The starting design was an antibody Fv modelled against a UrcA family protein from Burkholderiales.

Target sequence: MKHFFLFCAGLVMTGTLLAPGAGHAQGMPGAGSYSLKTVEAIPIPRDEHLKLWREVALKQCTDARKRFNLAPDQCLQVIAAKADACSVKLAPETPEMVRTTAAAKDVGRKYLHCAVPYYFCKGVEVKSEVEVLAQCK

Starting design: VH: EVQLQQSGAELVKPGASVKLSCTSSGFTYTSYVTQWVKQRPEEGLEWIGRIVSYNGEAKYDPKFQGKATITVDTSSNTAYLQLNSLTSEDTALYYCTRFPYLFSHGLEYWGQGTLVTVSA VL: DIQMTQSPASLSASVGETVTITCRASGNDSSVFSWFQQKQGKSPQLLVYSADELADGVPSRFSGSGSGTQYSLKINSLQPEDFGTYYCQHMSTQTSTFGGGTKLEIK

Co-folded model of the target and the binder:
Amino acid sequence: MKHFFLFCAGLVMTGTLLAPGAGHAQGMPGAGSYSLKTVEAIPIPRDEHLKLWREVALKQCTDARKRFNLAPDQCLQVIAAKADACSVKLAPETPEMVRTTAAAKDVGRKYLHCAVPYYFCKGVEVKSEVEVLAQCK
Amino acid sequence: EVQLQQSGAELVKPGASVKLSCTSSGFTYTSYVTQWVKQRPEEGLEWIGRIVSYNGEAKYDPKFQGKATITVDTSSNTAYLQLNSLTSEDTALYYCTRFPYLFSHGLEYWGQGTLVTVSA
Amino acid sequence: DIQMTQSPASLSASVGETVTITCRASGNDSSVFSWFQQKQGKSPQLLVYSADELADGVPSRFSGSGSGTQYSLKINSLQPEDFGTYYCQHMSTQTSTFGGGTKLEIK
Repeated sequence: MKHFFLFCAGLVMTGTLLAPGAGHAQGMPGAGSYSLKTVEAIPIPRDEHLKLWREVALKQCTDARKRFNLAPDQCLQVIAAKADACSVKLAPETPEMVRTTAAAKDVGRKYLHCAVPYYFCKGVEVKSEVEVLAQCK
Repeated sequence: EVQLQQSGAELVKPGASVKLSCTSSGFTYTSYVTQWVKQRPEEGLEWIGRIVSYNGEAKYDPKFQGKATITVDTSSNTAYLQLNSLTSEDTALYYCTRFPYLFSHGLEYWGQGTLVTVSA
Repeated sequence: DIQMTQSPASLSASVGETVTITCRASGNDSSVFSWFQQKQGKSPQLLVYSADELADGVPSRFSGSGSGTQYSLKINSLQPEDFGTYYCQHMSTQTSTFGGGTKLEIK
């Protein structure tokens, strides 16, 4: 089997609505879990690079109920809105042409931290495992 | 799962043209690179060229300049290779391969190959 | 354009041996370098990308190294399933080139 789960390092413990995040604080897999070699050979414009990270952020909604305690359509709406704002915020910090793996990874790390929420409890975003334990029960 | 499905085998006359297709499924990134690779029977791999999805820019090995034309239709997730003025030297297996600008560790996708036979 | 010289063109080795395949580029440029294995009748499969990063599912007995104009693929403790043809690939902004291939046969 040559395929590798894009999110196989899914660090969020599977949670039901009753036991979210049991055992771990889960972080988003970082930009370093992706190969970015293409930019070294074929540089990519700023806007296209940010669009790729937006696509990565939205893919987190594949497991929306487990990862964020959101319905799939709610997840897409939340992350799309965050990603749009994050694209605006990160554009000045992103090279006009992304030419190096280091630059690509740096942008990706910042983008995913900005656009992907940690979790939701009763419709309210929480930012840490401490908040999950305090607010989801 | 990502798959690249290539069009079926071609039997063509010398001097004709052929257009091969390569369609992806399960591939959701909008910026990627598609390459075409030639392999004659019992021979090595030859890079024909590549195309970038977001602007349609193609580059070719000088050996294939004028022989090959690579295009992409992003709305159908299909890349094409057109080969012109076919000769017996063009009889080969033609692979498409695709990789995104952001691809998961270890995944570069290859089609199953399309055999083109140029017969006198 | 850059020419790739891959050596050896063919190689016979016994199970358990360590083998090394090399590729040399004719010039210096900024590039991405990869190694592929092709078994008879199959599409090539990626083994190593970015010179030294193993593809998912590739056994740890494979390793890639190199930079600039010299690159190597090393197979430790050769196994029967490792026979086949190995190719290097160099990719730059304008072009890409495959090495001529190394046919690895197990004694």

The prefixes H: and L: mark the antibody's heavy and light chains, and unprefixed residues belong to the target. Numbering is sequential along each chain. All structures and binding effects described here were computed, and only experiments could confirm them.

The Fv sat on target residues between Tyr34 and Lys59. From CDR-H3, H:Tyr101 and H:Leu102 lay against largely hydrophobic surfaces, with backbone hydrogen bonds to Thr38 and Ser35 on either side. CDR-H2 touched Ile42, Pro45 and Glu48, CDR-H1 met the helix bearing Glu55 and Lys59, and the light chain covered Lys37 and Ala41. Each trial was compared with the best design up to that point, called the working design.

## Trial 1: H:Y54N

H:Y54N scored far below the starting design and was discarded. The tyrosine, in CDR-H2, had rested against Pro45 and Glu48, whereas the asparagine variant could not be placed reliably on the target. Aromatic rings stack well on proline, and a short amide probably could not supply that surface.

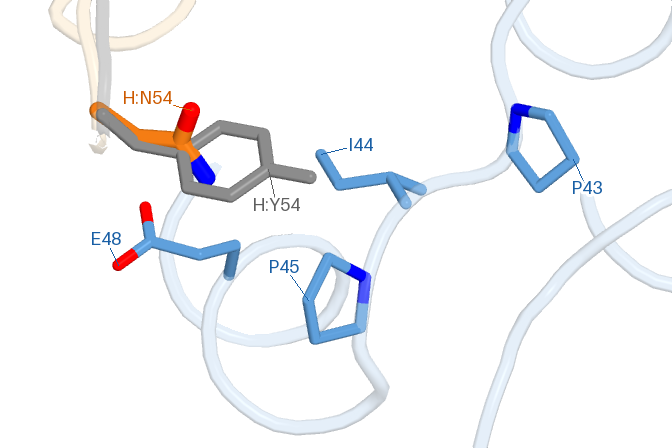
H:Y54N on the earlier design's pose near Pro45 and Glu48, with the old side chain gray, the new one orange and target residues blue. Only one of the repeated predictions is pictured each time, with dashes for its possible hydrogen bonds; only those that persist from model to model count as bonds in the text.

## Trial 2: H:L102F

With H:L102F, predicted binding was essentially unchanged, and leucine stayed. This CDR-H3 residue had contacted Tyr34, Leu36, Trp53 and Val56. Phenylalanine kept those partners and also reached His49 and Leu52, but hydrogen bonds from H:Thr28 to Lys59 and from L:Thr93 to the Ala41 backbone disappeared. The hydrophobic patch seemed to accept a larger group without net benefit.

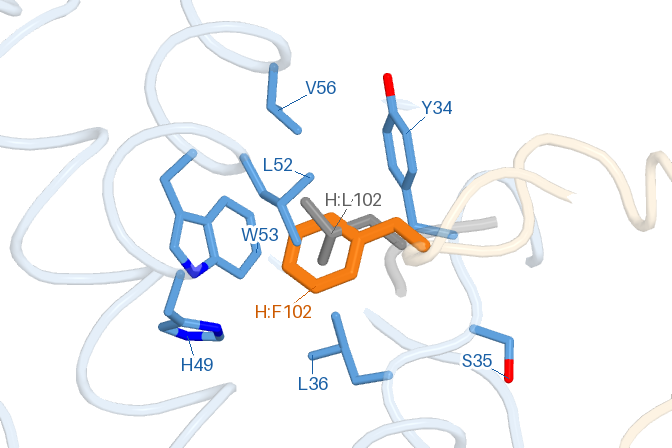
H:L102F beside Tyr34, Leu36, His49, Leu52, Trp53 and Val56.

## Trial 3: L:S34D

L:S34D scored level with the working design and was not kept. Neither serine nor aspartate made lasting contact with the target from this CDR-L1 position, so the added charge found no partner there. A hydrogen bond from L:Thr93 to the Ala41 backbone was lost at no evident cost.

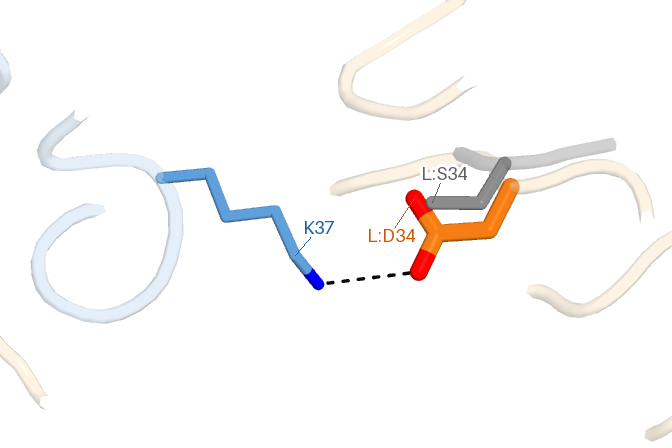
L:S34D and the target's Lys37.

## Trial 4: H:Y54R/L:S30Q

H:Y54R/L:S30Q was predicted to destabilize the complex severely and was dropped. No dependable binding arrangement emerged. Arginine might have been expected to pair with Glu48, but it replaced the ring lying on Pro45, while L:Ser30 in CDR-L1 had only grazed Glu40. Trial 1 made the tyrosine's loss the likelier cause, although the changes were not separated.

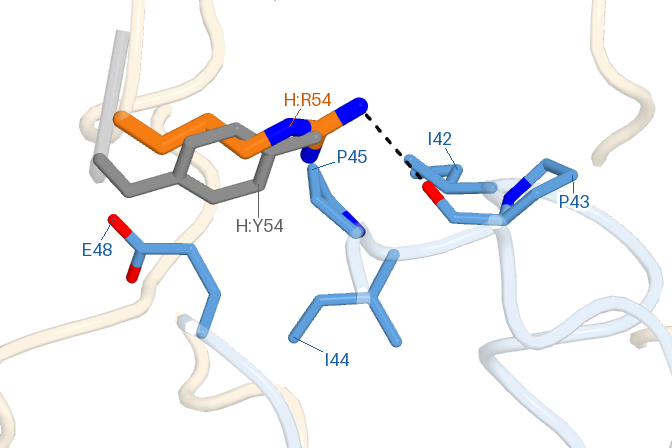
H:Y54R near Ile44, Pro45 and Glu48.

## Trial 5: H:R50T

The H:R50T variant was predicted to bind much worse, so arginine remained. This CDR-H2 side chain had leaned on Ile42, and without it the model settled on no clear pose. Arginine has a long hydrocarbon stem that can cover a nonpolar neighbour, and threonine may have been too short to do so. That contact alone did not fully explain the size of the effect.

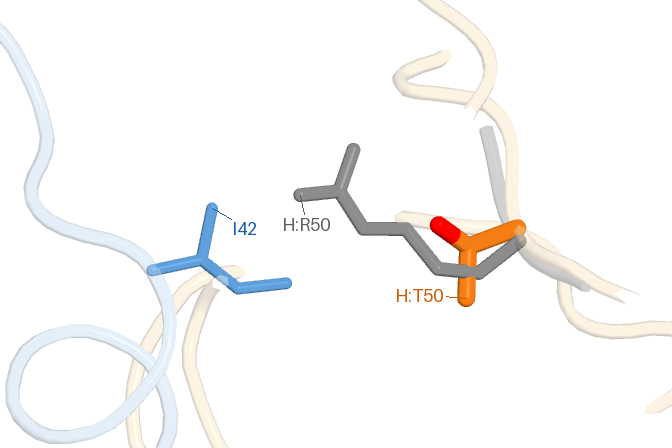
H:R50T on the earlier design's pose, next to Ile42.

## Trial 6: H:S104L

H:S104L improved predicted binding and became the working design. Serine at this CDR-H3 position had only brushed Tyr34, whereas leucine packed against Pro29, Ser33 and Tyr34. Elsewhere, L:Glu53 gained a hydrogen bond to Ser35. A longer side chain apparently made use of surface that serine could hardly reach.

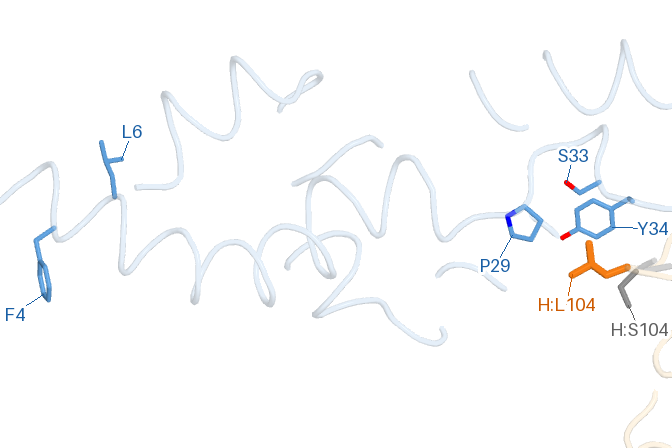
H:S104L beside Pro29, Ser33 and Tyr34.

## Trial 7: H:L102F/L:Y49S

H:L102F/L:Y49S scored below the working design and was set aside. Phenylalanine touched the same residues as leucine, which by now also reached Leu52. The framework residue L:Tyr49 had hydrogen bonded to the backbone and side chain of Thr38, but serine made only glancing contact with Ser35. H:Thr30 also lost its backbone hydrogen bond to Glu55. Because H:L102F alone had been neutral earlier, shrinking L:Tyr49 was the more plausible cause.

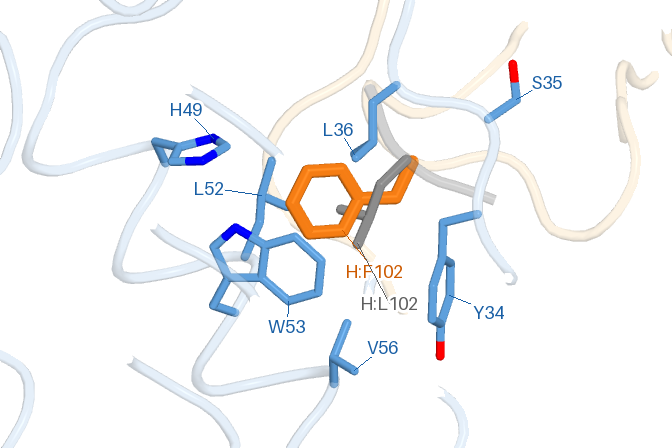
H:L102F among Tyr34, Leu36, Leu52, Trp53 and Val56.

## Trial 8: H:F103A/L:E53D

H:F103A/L:E53D was predicted to stabilize the complex, and both changes were carried forward. In CDR-H3, alanine gave up the ring's packing on Ser35 but preserved the hydrogen bond between their backbones, which needs no large side chain. In CDR-L2, aspartate kept the salt bridge to Lys37 while losing glutamate's packing on that residue and its hydrogen bond to Ser35.

Backbone-mediated bonds from H:Thr30 to Glu55 and from L:Tyr49 to Thr38 also vanished, as did the contact of H:Tyr101 with Leu52. These losses did not explain the gain, and neither change could be credited alone.

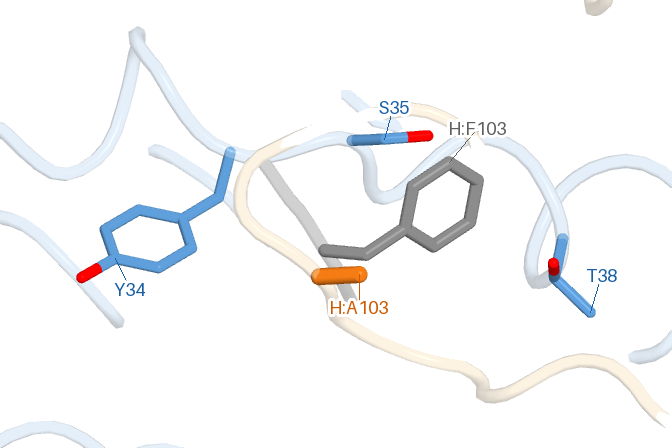
H:F103A near Tyr34, Ser35 and Thr38.

## Trial 9: H:L104E

H:L104E scored above the working design and replaced it. Glutamate remained against Tyr34 but let go of Pro29 and Ser33. Meanwhile, CDR-H1 engaged the helix more fully: H:Thr28 packed on Lys59, H:Tyr29 reached Val56, and H:Thr30 recovered its backbone bond to Glu55. Since both leucine and glutamate outscored serine's lineage in turn, reach toward Tyr34 may have mattered more than hydrophobicity. The negative charge may also have suited nearby Lys59.

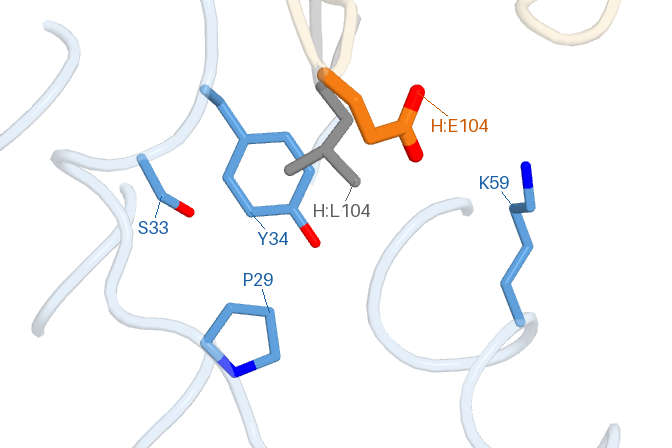
H:L104E with Pro29, Ser33, Tyr34 and Lys59.

## Trial 10: H:F99S/H:H105Q

H:F99S/H:H105Q was predicted to bind better and became the working design. Both positions lay in CDR-H3. Serine still touched Thr38, as phenylalanine had, while glutamine gave up histidine's marginal contact with Ser35.

Around them, H:Leu107 came to rest on Lys37, L:Tyr49 hydrogen bonded to the Lys37 backbone, and L:Met91 reached Ile42. In exchange, L:Ser50 left Lys37, and L:Ser30 and L:Thr93 lost hydrogen bonds to the backbones of Glu40 and Ala41. Removing the rings may have let the Fv settle differently, but the contribution of each change was unresolved.

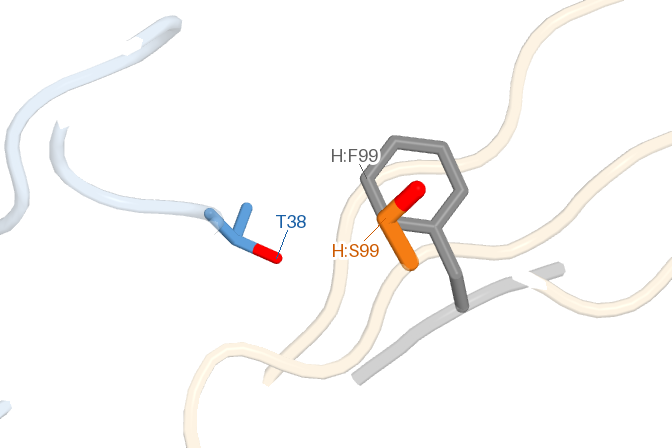
H:F99S next to Thr38.

## Trial 11: H:Y29D/H:V52Y

H:Y29D/H:V52Y greatly reduced predicted binding and was rejected. H:Tyr29 in CDR-H1 had spread across Glu55, Val56 and Lys59, while H:Val52 in CDR-H2 had scarcely met Ile42. The variant's position on the target was uncertain. Aspartate would remove a broad packing surface and bring a negative charge near Glu55, and tyrosine could crowd the region around Ile42. Either or both might have been responsible.

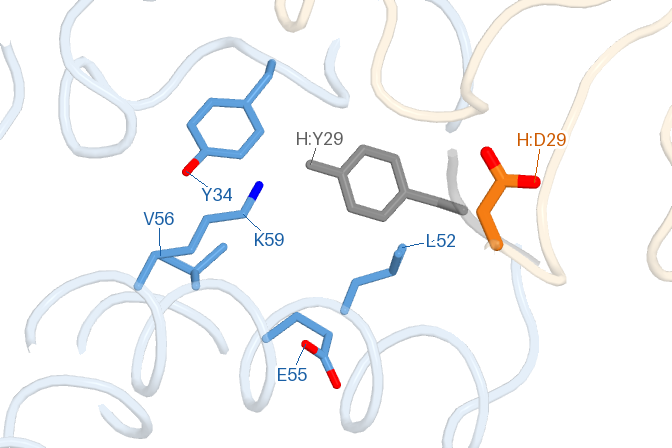
H:Y29D near Glu55, Val56 and Lys59.

## Trial 12: H:P100Q/L:Y49I

H:P100Q/L:Y49I left predicted binding about the same and was not adopted. Glutamine retained proline's backbone hydrogen bond to Thr38. Isoleucine still packed on Lys37, although it lost tyrosine's bond to that residue's backbone. Hydrogen bonds from H:Ser31 to Glu48 and from L:Thr93 to Ala41 returned and H:Leu107 met Ser35, while H:Ser99 left Thr38 and L:Met91 left Ile42. Taken with trial 7, this suggested that bulk at L:49 mattered more than the hydroxyl, though both trials included another change.

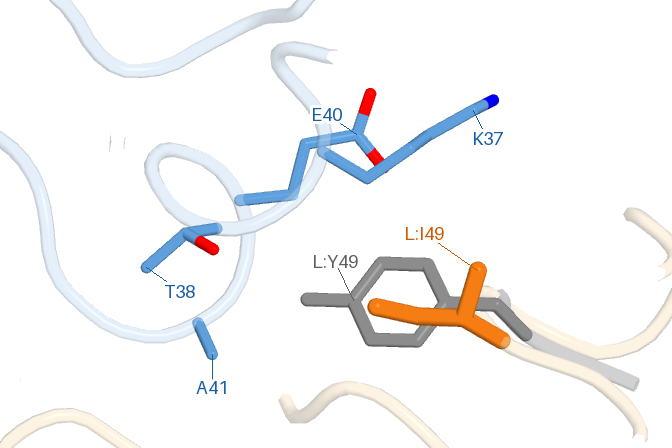
L:Y49I near Lys37 and Thr38.

## Trial 13: H:Y54V

H:Y54V scored far below the working design, and tyrosine was retained. Its ring now covered Ile44 as well as Pro45 and Glu48, and the valine variant yielded no trustworthy pose. Hydrophobic character was evidently not enough. Together with the asparagine and arginine variants, this pointed to a need for a broad, flat side chain.

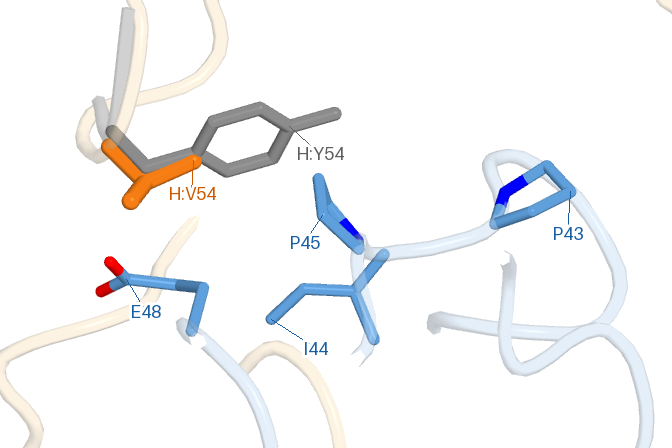
H:Y54V on the earlier design's pose, near Ile44, Pro45 and Glu48.

## Trial 14: H:L102H/H:A103G

H:L102H/H:A103G was predicted to bind far worse and was discarded. Leucine had nestled among Tyr34, Leu36, Leu52, Trp53 and Val56, and alanine's backbone had bonded to Ser35. The variant could not be docked with any certainty. Because phenylalanine had been tolerated, histidine's polarity was a likelier problem than its size. Glycine could also have loosened the loop, and the two effects could not be distinguished.

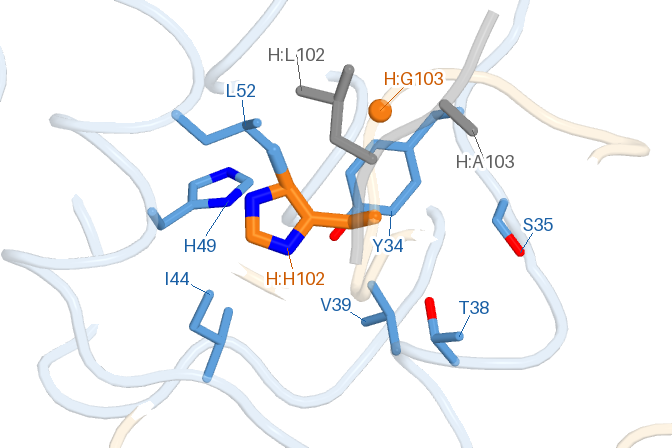
H:L102H/H:A103G near Tyr34, Ser35, His49 and Leu52.

## Trial 15: H:Y101S

H:Y101S was predicted to destabilize the complex sharply and was not kept. This CDR-H3 tyrosine had packed against Thr38, Val39 and Ile44 while hydrogen bonding to the Ile42 backbone. With serine, no convincing complex was modelled. Serine also carries a hydroxyl, but it probably could neither span the distance to Ile42 nor fill the space left by the ring.

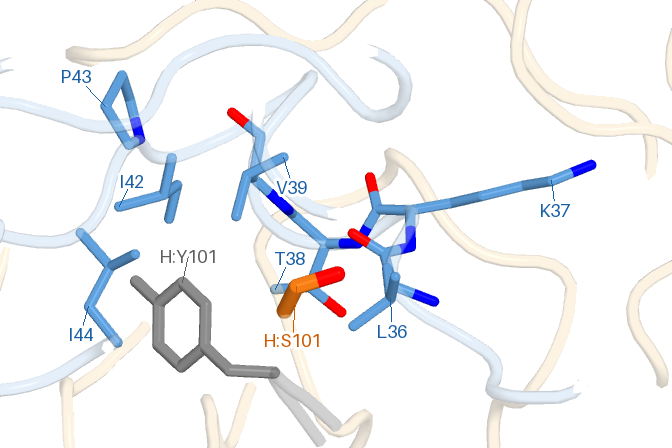
H:Y101S on the earlier design's pose, among Thr38, Val39, Ile42 and Ile44.

## What the target favors

The best design overall came from trial 10. It carried H:F99S/H:F103A/H:S104E/H:H105Q/L:E53D and was predicted to bind far better than the starting design.

Final design: VH: EVQLQQSGAELVKPGASVKLSCTSSGFTYTSYVTQWVKQRPEEGLEWIGRIVSYNGEAKYDPKFQGKATITVDTSSNTAYLQLNSLTSEDTALYYCTRSPYLAEQGLEYWGQGTLVTVSA VL: DIQMTQSPASLSASVGETVTITCRASGNDSSVFSWFQQKQGKSPQLLVYSADDLADGVPSRFSGSGSGTQYSLKINSLQPEDFGTYYCQHMSTQTSTFGGGTKLEIK

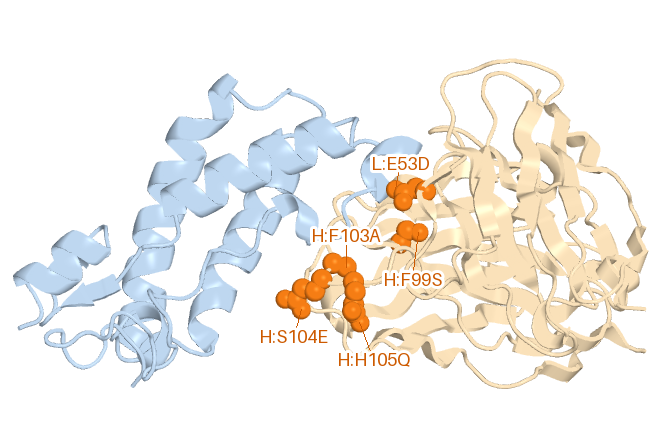
The whole final complex, with the target pale blue, the binder pale orange and side chains that differ from the start as orange spheres.

In this confidently modelled interface, the predictions favored keeping H:Tyr54 on Ile44, Pro45 and Glu48, H:Tyr101 on Thr38, Val39 and Ile44, and the long side chain of H:Arg50 on Ile42. The patch around Leu36 and Trp53 suited a nonpolar residue at H:102, either leucine or phenylalanine. Less direct evidence supported an aromatic residue at H:29 and a bulky one at L:49.

Around that core, the predictions favored a long side chain at H:104, where glutamate lay on Tyr34 and formed a salt bridge with Lys59 in the final model, and were consistent with an acid at L:53 facing Lys37. H:100 and H:103 bonded to Thr38 and Ser35 through their backbones and allowed some side-chain variation, and neither H:99 nor H:103 needed a ring. The predictions argued most clearly against shortening H:50, H:54 or H:101. Judging from paired changes, they also cautioned against polarity at H:102, glycine at H:103, an acid at H:29, added bulk at H:52 and a small residue at L:49.